# An antibody Fv on the strands of a single-stranded DNA-binding protein

The surface covered by this antibody Fv consisted mostly of β-strands and adjoining loops of a single-stranded DNA-binding protein from an Actinomycetes bacterium. It offered a mixture of charged side chains, nonpolar groups and exposed backbone.

Target sequence: MNGLNQFVLLGNLSRDPEIKYTNEGLAITDLRIAVNKRWRDKDGNENENVDFFNVTAWNRLAENCAGKLKKGDRVIISGRLNHRSFDTKDGKKINIMNIVADVVAPSLEFSLPDLSSENNALSESADSEVRLD

Starting Fv: VH: EVQLVESGGGLVQPGGSLRLSCAASGFTFSLYDMHWVRQAPGKGLEWVAAIRVFDGNTYYADSVKGRFTISADTSKNTAYLQMNSLRAEDTAVYYCSRSDWWTDLDVWGQGTLVTVSS VL: DIQMTQSPSSLSASVGDRVTITCRASQDISSYLAWYQQKPGKAPKLLIYSADSLESGVPSRFSGSRSGTDFTLTISSLQPEDFATYYCQQDLYIPYTFGQGTKVEIK

The predicted pose of the binder on its target:
Amino acid sequence: MNGLNQFVLLGNLSRDPEIKYTNEGLAITDLRIAVNKRWRDKDGNENENVDFFNVTAWNRLAENCAGKLKKGDRVIISGRLNHRSFDTKDGKKINIMNIVADVVAPSLEFSLPDLSSENNALSESADSEVRLD
Amino acid sequence: EVQLVESGGGLVQPGGSLRLSCAASGFTFSLYDMHWVRQAPGKGLEWVAAIRVFDGNTYYADSVKGRFTISADTSKNTAYLQMNSLRAEDTAVYYCSRSDWWTDLDVWGQGTLVTVSS
Amino acid sequence: DIQMTQSPSSLSASVGDRVTITCRASQDISSYLAWYQQKPGKAPKLLIYSADSLESGVPSRFSGSRSGTDFTLTISSLQPEDFATYYCQQDLYIPYTFGQGTKVEIK
């Protein structure tokens, strides 16, 4: 019987992604994702909290993330929780849970019309009548 | 504040073993990478090993691969370097350091001296 | 492994002088380079990360720059406390590698 292991995040990169290459030539990039939570309490007050998640990307995904994303970019990540367990020399178990990305996609949730692209496409005669936001 | 304190250095014969400890405080240990960097007397810095504490992956310089083992115990906020089959060329001050995002080594301990000699 | 070649191996300068130390990577490392200062008997201290970014608490007389695989640490006006050995380090490829160091002596 197959289980399900899926983790989905939507948030903003809190740092520029940085790539490393292991001795074996594997690419690895860590993504730190800030996930905002906003809610209204029983008294009507607005509240906000930010959680930070470390997400690991490997190989081609790692290279693409490091080459195309920067601090502040808003992304959706689909991945999985990776559980690892280690025995210490004194007989205790150490458990580690980390998030491994399968898919990383830029979010258009807050995207404005790209007036720079429209201006470039319209040549030098392009002007501001295309600005709607 | 953020501190790293090494211990466990000393004199050991060639072929012997020694375990170094790096006690960390003042930060969330499981979110950082821990490194060992050594400096032979009168020489420059040489990176030795690292562990990504949050995922448990380890990495080694070729000069120590197979002989040294880096580990971390999150319940004690401590990184370790188990050094086996020690050689005279392993004589050095051993520093522990941390990095955020596997890059710059922003905090260093004061070092612990390991001397390998007959 | 990536070799990092520093020059000069040592230099002597007077307080107030502009000092330049260079570091060359044996292959492209993008901007994945850090500079460290080490005073005798002390642990290294991070000065510059990502080739040109100044670490918090480091005096603004220190700066870093990159041109291809050539990296430069500049001290714009040398102070007595800047007497130290300086190391560059690449952190793109494992194993991380350091330059051999540059000793700066005050005349």

Residues are numbered sequentially along each chain, not by an antibody convention. All structures and changes in binding were computed, and none was measured. Each mutant was compared with the template, meaning the best design up to that point.

In the starting model, the light chain lay along target Ile19 to Thr22. CDR-H3 met target Arg15, Asp30 and Arg32, while CDR-H2 reached target Arg84 and Asn98.

## CDR-H3 and the charged patch

Heavy D100W with heavy W101V gave a large predicted loss in affinity. In the template, heavy Asp100 formed salt bridges with target Arg15 and Arg32, and heavy Trp101 rested against both arginines and target Asp30. The mutant could not be placed reliably on the target, so its contacts were unknown. Removing a complementary charge and a broad ring together may have left the loop poorly anchored. The starting design remained the template.

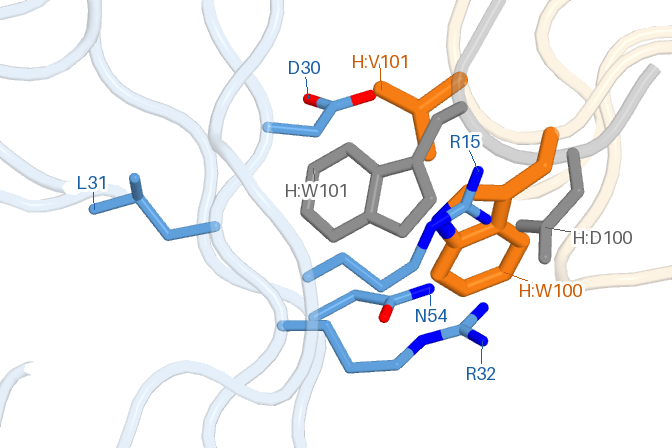
Heavy D100W and W101V are overlaid on the earlier pose near target Arg15, Asp30 and Arg32, with old side chains gray, new ones orange and target residues blue. Each close-up shows one of several predicted models, with close polar atoms joined by dashes; the text counts only contacts that most of the models share.

## The heavy-chain loops and their light-chain neighbors

For heavy S30P, F54Y and W101S, the computed verdict was beneficial. Heavy Ser30 had made no lasting contact, whereas proline lay against target Phe86. Heavy Phe54 had leaned on target Asn98, but tyrosine spread across target Arg84, Phe86, Ile96 and Asn98. It also hydrogen-bonded to target Asn98, to the backbone of target Asn82 and, through its own backbone, to target Arg84. A ring with a polar tip plausibly suited this mixed surface. Heavy Ser101 exchanged the tryptophan's packing for a hydrogen bond to target Arg15. The gain belonged to the combination, which became the template.

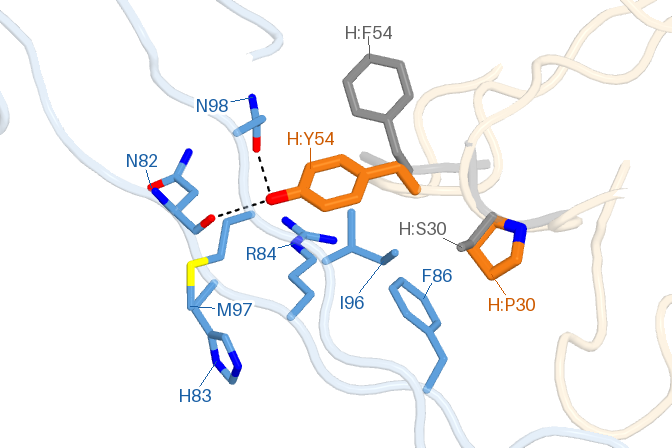
Heavy F54Y and S30P are shown near target Asn82, Arg84, Phe86, Ile96 and Asn98, with the old binder laid onto the new pose.

Introducing heavy D55W and light S30R raised the predicted affinity. Heavy Asp55 had offered a backbone hydrogen bond to target Arg84, and tryptophan instead covered target Asn82, Asn98 and Val100. Light Arg30 grazed target Ile19, Tyr21, Ala66 and Gly67, where serine had made no persistent contact. Heavy Pro30 also reached target Ile96, and heavy Tyr54 engaged target Asn82 more fully. Broader burial of the strands was a likely explanation, although neither mutation was tested alone. Both were carried forward.

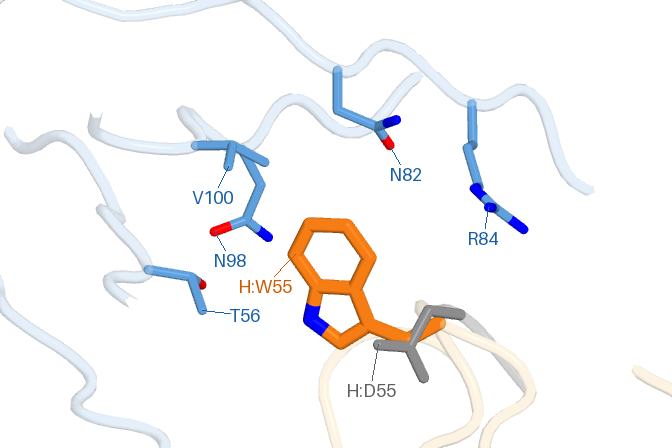
Heavy D55W is shown with target Thr56, Asn82, Arg84, Asn98 and Val100.

Heavy V53I with light Y96F was modelled as favorable for binding. Heavy Ile53, like valine, only brushed target Phe86. Light Phe96 settled against target Lys20, which the tyrosine had scarcely reached, perhaps because a ring without a hydroxyl fitted the lysine's aliphatic stem better. Elsewhere, heavy Trp55 gained contact with target Thr56, while heavy Ser101 lost hydrogen bonds to target Arg15 and Asp30. This mutant became the template.

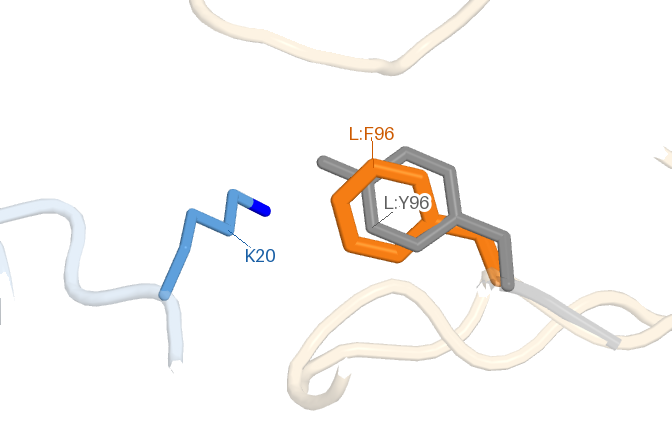
Light Y96F is shown beside target Lys20.

In a word, the prediction for heavy P30S, N57S and S101W was worse. Serine at heavy position 30 gave up the proline's packing against target Phe86, Ile94 and Ile96. Heavy Ser57 came just within reach of target Arg84, where asparagine had held no stable contact. Heavy Trp101 covered target Arg15, Glu18 and Asp30 to Arg32, much more than the serine had. However, the pose shifted, heavy Leu31 left target Ile96, and heavy Tyr54 lost its hydrogen bonds to target Asn82. Contact at the charged patch apparently did not repay those losses, and the template was kept.

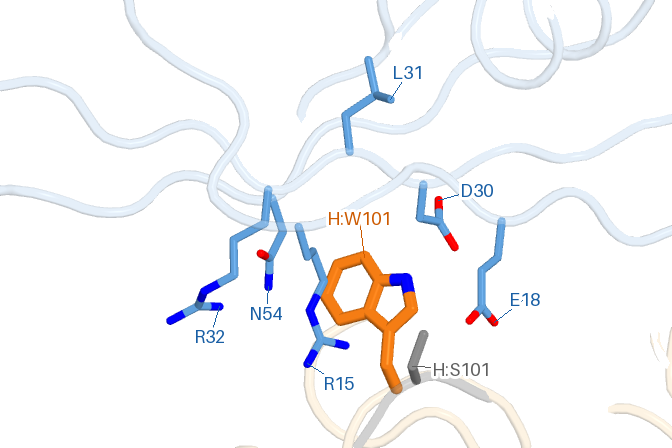
Heavy S101W is shown near target Arg15, Glu18, Asp30 and Arg32, with the old binder laid onto the new pose.

## Along target Arg15 to Thr22

Heavy D100E with heavy T103S gave essentially no change in predicted affinity. The longer glutamate formed a salt bridge with target Arg15, which aspartate had only skimmed. Serine preserved the threonine's hydrogen bond to target Lys20, and heavy Ser101 regained one to target Asp30. The new polar contacts may have done little more than offset the cost of displacing water. Neither mutation was retained.

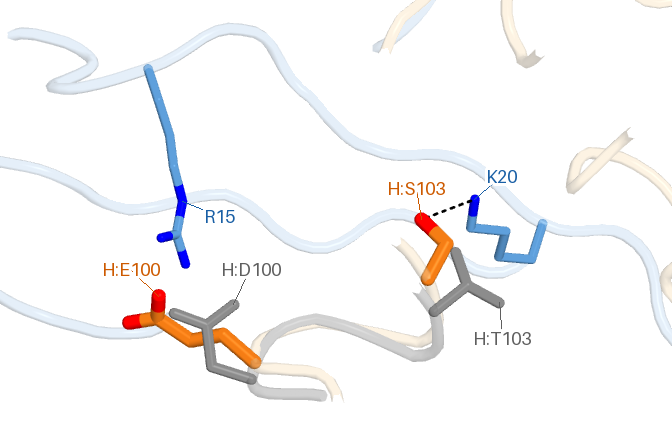
Heavy D100E and T103S are shown with target Arg15 and Lys20.

For heavy Y59V with light Y32L, the computed verdict was strongly detrimental. Heavy Val59 still contacted target Thr22. Light Tyr32 had hydrogen-bonded to the backbone of target Pro17 and Ile19 while lying against target Glu18 and Ile19. Leucine, with neither ring nor hydroxyl, made only glancing contacts. The backbone pairing of light Leu92 with target Tyr21 also disappeared, suggesting a loosened hold on this strand that new heavy-chain contacts with target Trp58 and Lys89 did not make up for. The template stood.

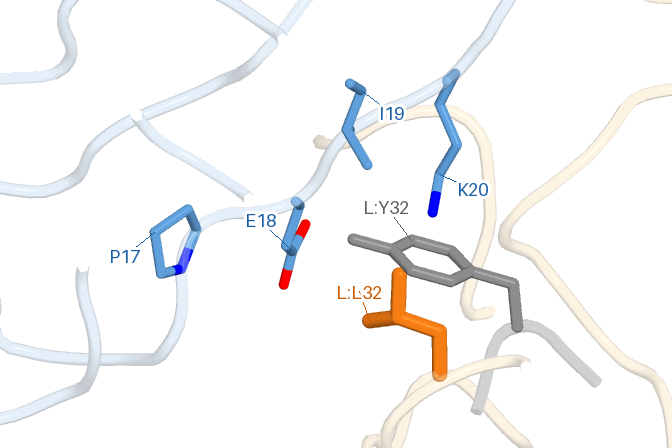
Light Y32L is shown along target Pro17, Glu18, Ile19 and Lys20.

Heavy T28R with light L92I was predicted to be unfavorable for binding. Heavy Arg28, like threonine, made only marginal contact with target Ile94. Light Ile92 kept the leucine's packing against target Ile19 and Tyr21, along with its backbone hydrogen bonding to the latter. The contacts did not explain the loss, and the mutant was set aside.

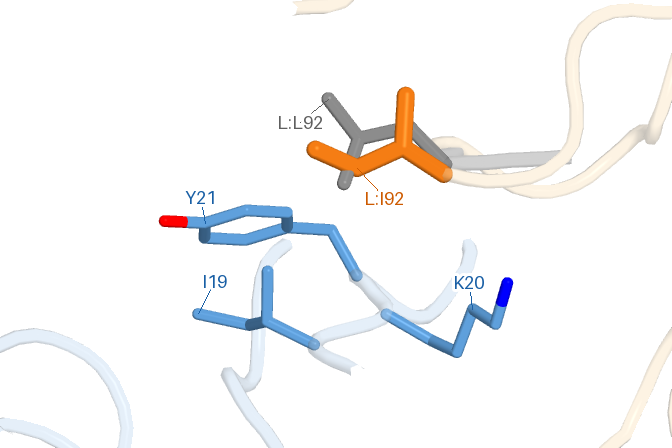
Light L92I is shown with target Ile19, Lys20 and Tyr21.

## CDR-H1 and the nonpolar patch

Introducing heavy P30D, heavy R52N and light F96A sharply lowered the predicted affinity. In the template, heavy Pro30 sat on target Phe86, Ile94 and Ile96, heavy Arg52 formed a salt bridge with target Asp30, and light Phe96 lay against target Lys20. No dependable pose emerged for the mutant. A carboxylate facing nonpolar residues, a missing positive charge and a deleted ring could each have contributed. The template was unchanged.

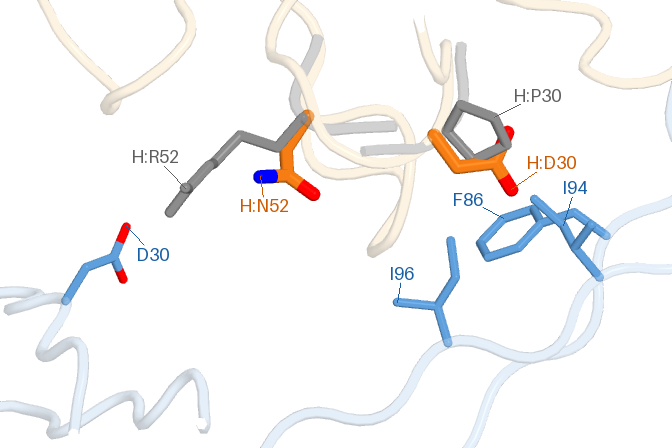
Heavy P30D and R52N are overlaid on the earlier pose near target Asp30, Phe86, Ile94 and Ile96.

The prediction for heavy T28S with heavy P30H came down to one word, worse. Heavy Ser28 lost the threonine's faint contact with target Ile94. Heavy His30 still met target Phe86 and Ile94, but neither it nor heavy Leu31 packed against target Ile96. Heavy Tyr54 lost its hydrogen bonds to target Asn82, although the heavy chain formed others to target Asn23, Arg84 and Met97. The compact, nonpolar proline may have seated these loops better, and it stayed in the template.

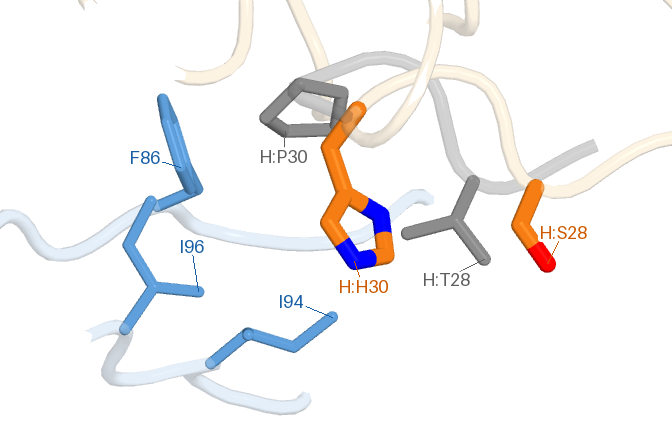
Heavy P30H and T28S are shown with target Phe86, Ile94 and Ile96.

Heavy L31P, heavy D100N and light I94F together gave a large loss in computed affinity. Proline removed the contact of heavy Leu31 with target Ile96, and neighboring heavy Pro30 lost target Ile94, possibly because consecutive prolines constrained the loop. Heavy Asn100 remained at the fringe of target Arg15. Light Phe94 kept the backbone pairing with target Tyr21, but its packing moved from target Thr22 and Asn23 to Lys20 and Thr22. Light Arg30 gained a hydrogen bond to target Tyr21. No single mutation could be blamed, and none was kept.

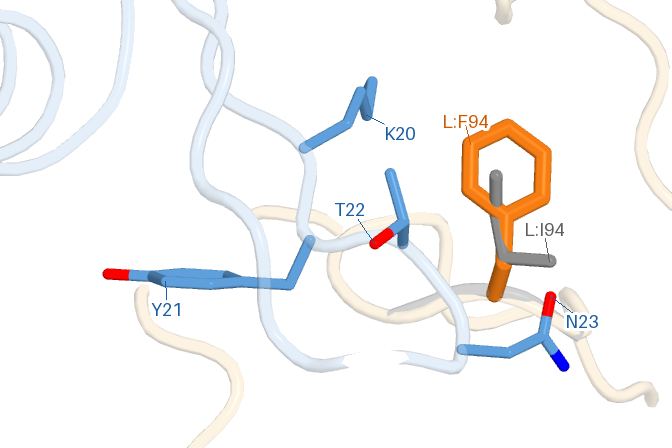
Light I94F is shown along target Lys20, Tyr21, Thr22 and Asn23.

## CDR-H3 and the light-chain loops

For heavy D104R with light D52S, the computed verdict was inconsequential. Neither position held a lasting contact with the target before or after mutation, which probably explained why the changes in charge were tolerated. Heavy Thr103 lost its hydrogen bond to target Lys20 without an evident net cost. The template was retained.

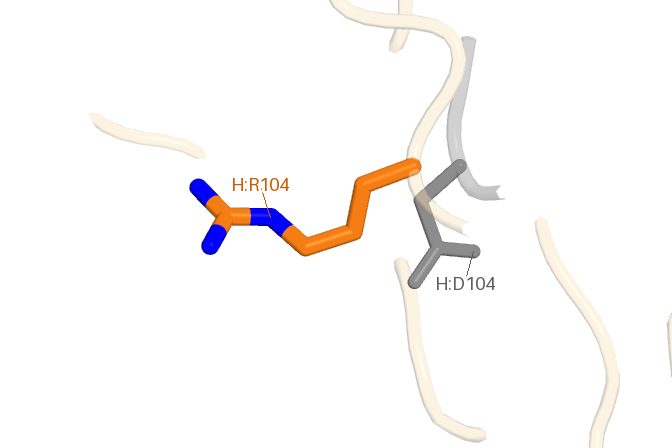
Heavy D104R is shown with no target residue close enough to be drawn.

Introducing light Y93W and F96W lowered the expected affinity. The tryptophans kept their predecessors' partners, target Tyr21 and Lys20 respectively. Contacts in CDR-H3 rearranged, as heavy Thr103 lost its hydrogen bond to target Lys20 and the backbone of heavy Trp102 gained one. The larger rings may have crowded the lysine's surroundings, but the contacts gave no clear cause. Neither mutation was adopted.

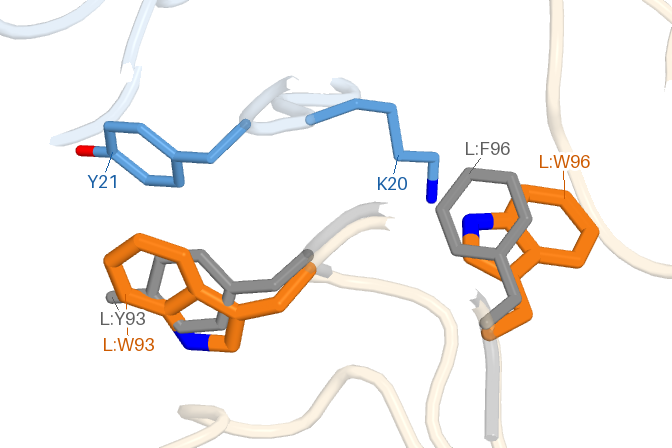
Light Y93W and F96W are shown with target Lys20 and Tyr21.

Light Y32F with light P95E was modelled as unfavorable for binding. Light Phe32 lay against target Ile19 and Lys20 but lacked the tyrosine's hydrogen bonds to the target backbone. Light Glu95 contacted target Thr22 and Asn23 and hydrogen-bonded to the latter's backbone, where proline had hardly touched. Some packing was lost elsewhere, including that of light Leu92 on target Ile19. Together with the Y32L mutant, this suggested a role for the tyrosine hydroxyl, though both mutants carried another change. The template stayed as it was.

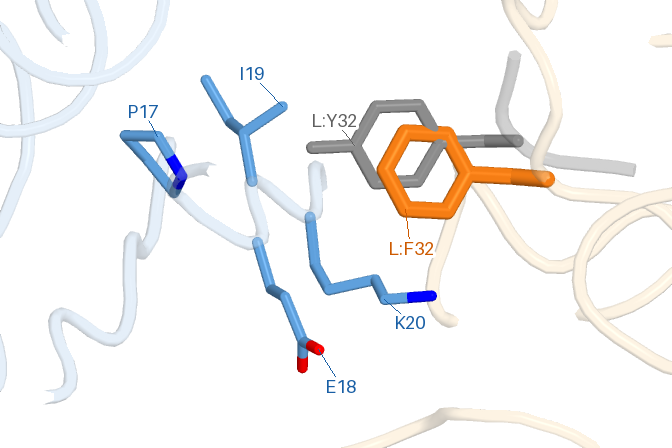
Light Y32F is shown beside target Pro17, Glu18, Ile19 and Lys20.

## CDR-H2 and the strands bearing target Asn82 and Asn98

Put in a word, heavy Y54L, heavy W55D and light D52S were predicted to be worse. Heavy Leu54 still lay against target Ile96 and Asn98, but lost the tyrosine's hydrogen bonds to target Asn82 and Asn98 and its packing on target Asn82, Arg84 and Phe86. Heavy Asp55 gave up the tryptophan's cover of target Thr56, Asn82, Asn98 and Val100. Both new residues made backbone hydrogen bonds to target Arg84. Light position 52 stayed out of contact, and its mutation had already appeared in a neutral mutant, so loss of the aromatic pair was the likelier cause. The template was kept.

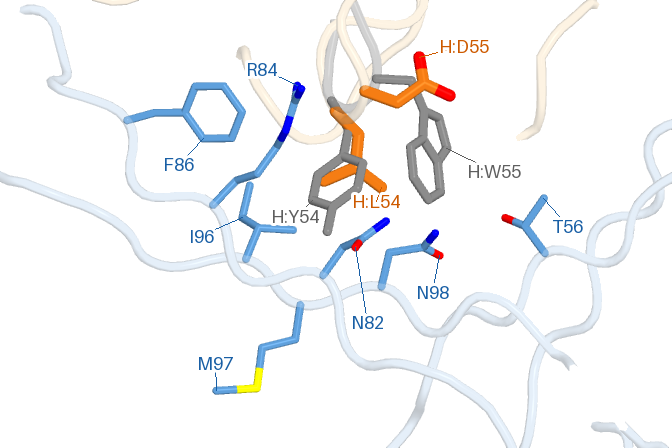
Heavy Y54L and W55D are shown with target Thr56, Asn82, Arg84, Phe86, Ile96 and Asn98.

## The whole interface

The best design carried heavy S30P, V53I, F54Y, D55W and W101S with light S30R and Y96F. It was predicted to bind far better than the starting Fv, and its interface was modelled with confidence.

Final Fv: VH: EVQLVESGGGLVQPGGSLRLSCAASGFTFPLYDMHWVRQAPGKGLEWVAAIRIYWGNTYYADSVKGRFTISADTSKNTAYLQMNSLRAEDTAVYYCSRSDSWTDLDVWGQGTLVTVSS VL: DIQMTQSPSSLSASVGDRVTITCRASQDIRSYLAWYQQKPGKAPKLLIYSADSLESGVPSRFSGSRSGTDFTLTISSLQPEDFATYYCQQDLYIPFTFGQGTKVEIK

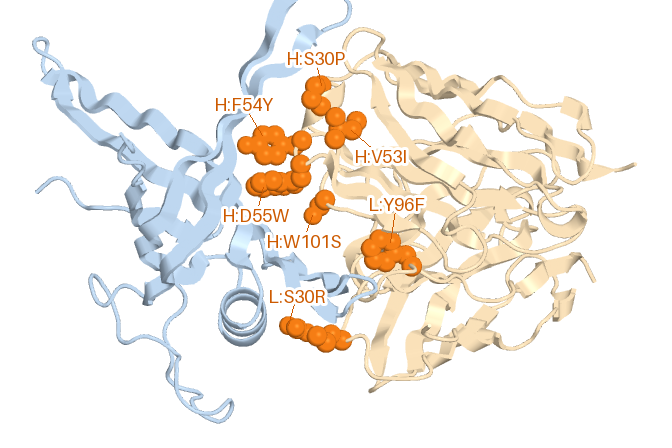
The final complex is shown with the target pale blue, the binder pale orange and side chains that differ from the start as orange spheres.

On the heavy chain, the predictions favored nonpolar Pro30 and Leu31 against the patch formed by target Phe86, Ile94 and Ile96. Beside them, they favored a hydrogen-bonding aromatic at heavy position 54 and a broad ring at heavy position 55, both over target Asn82 and Asn98. Heavy Arg52 supplied the countercharge to target Asp30, and a small serine sufficed at heavy position 101.

On the light chain, the favored design followed target Pro17 to Asn23. Light Tyr32 hydrogen-bonded to the target backbone, and light Leu92 and Ile94 paired their own backbones with target Tyr21. Target Lys20 was held by the charge of light Asp91 and the rings of light Phe96 and heavy Trp102.

Because mutations always came in groups, the cautions applied to combinations. The predictions disfavored mutants that replaced heavy Pro30 or Leu31, stripped the CDR-H2 aromatics, removed the hydroxyl of light Tyr32 or put bulkier rings into CDR-L3. Mutants that added a salt bridge to target Arg15 or altered charges outside the contact surface brought no predicted advantage.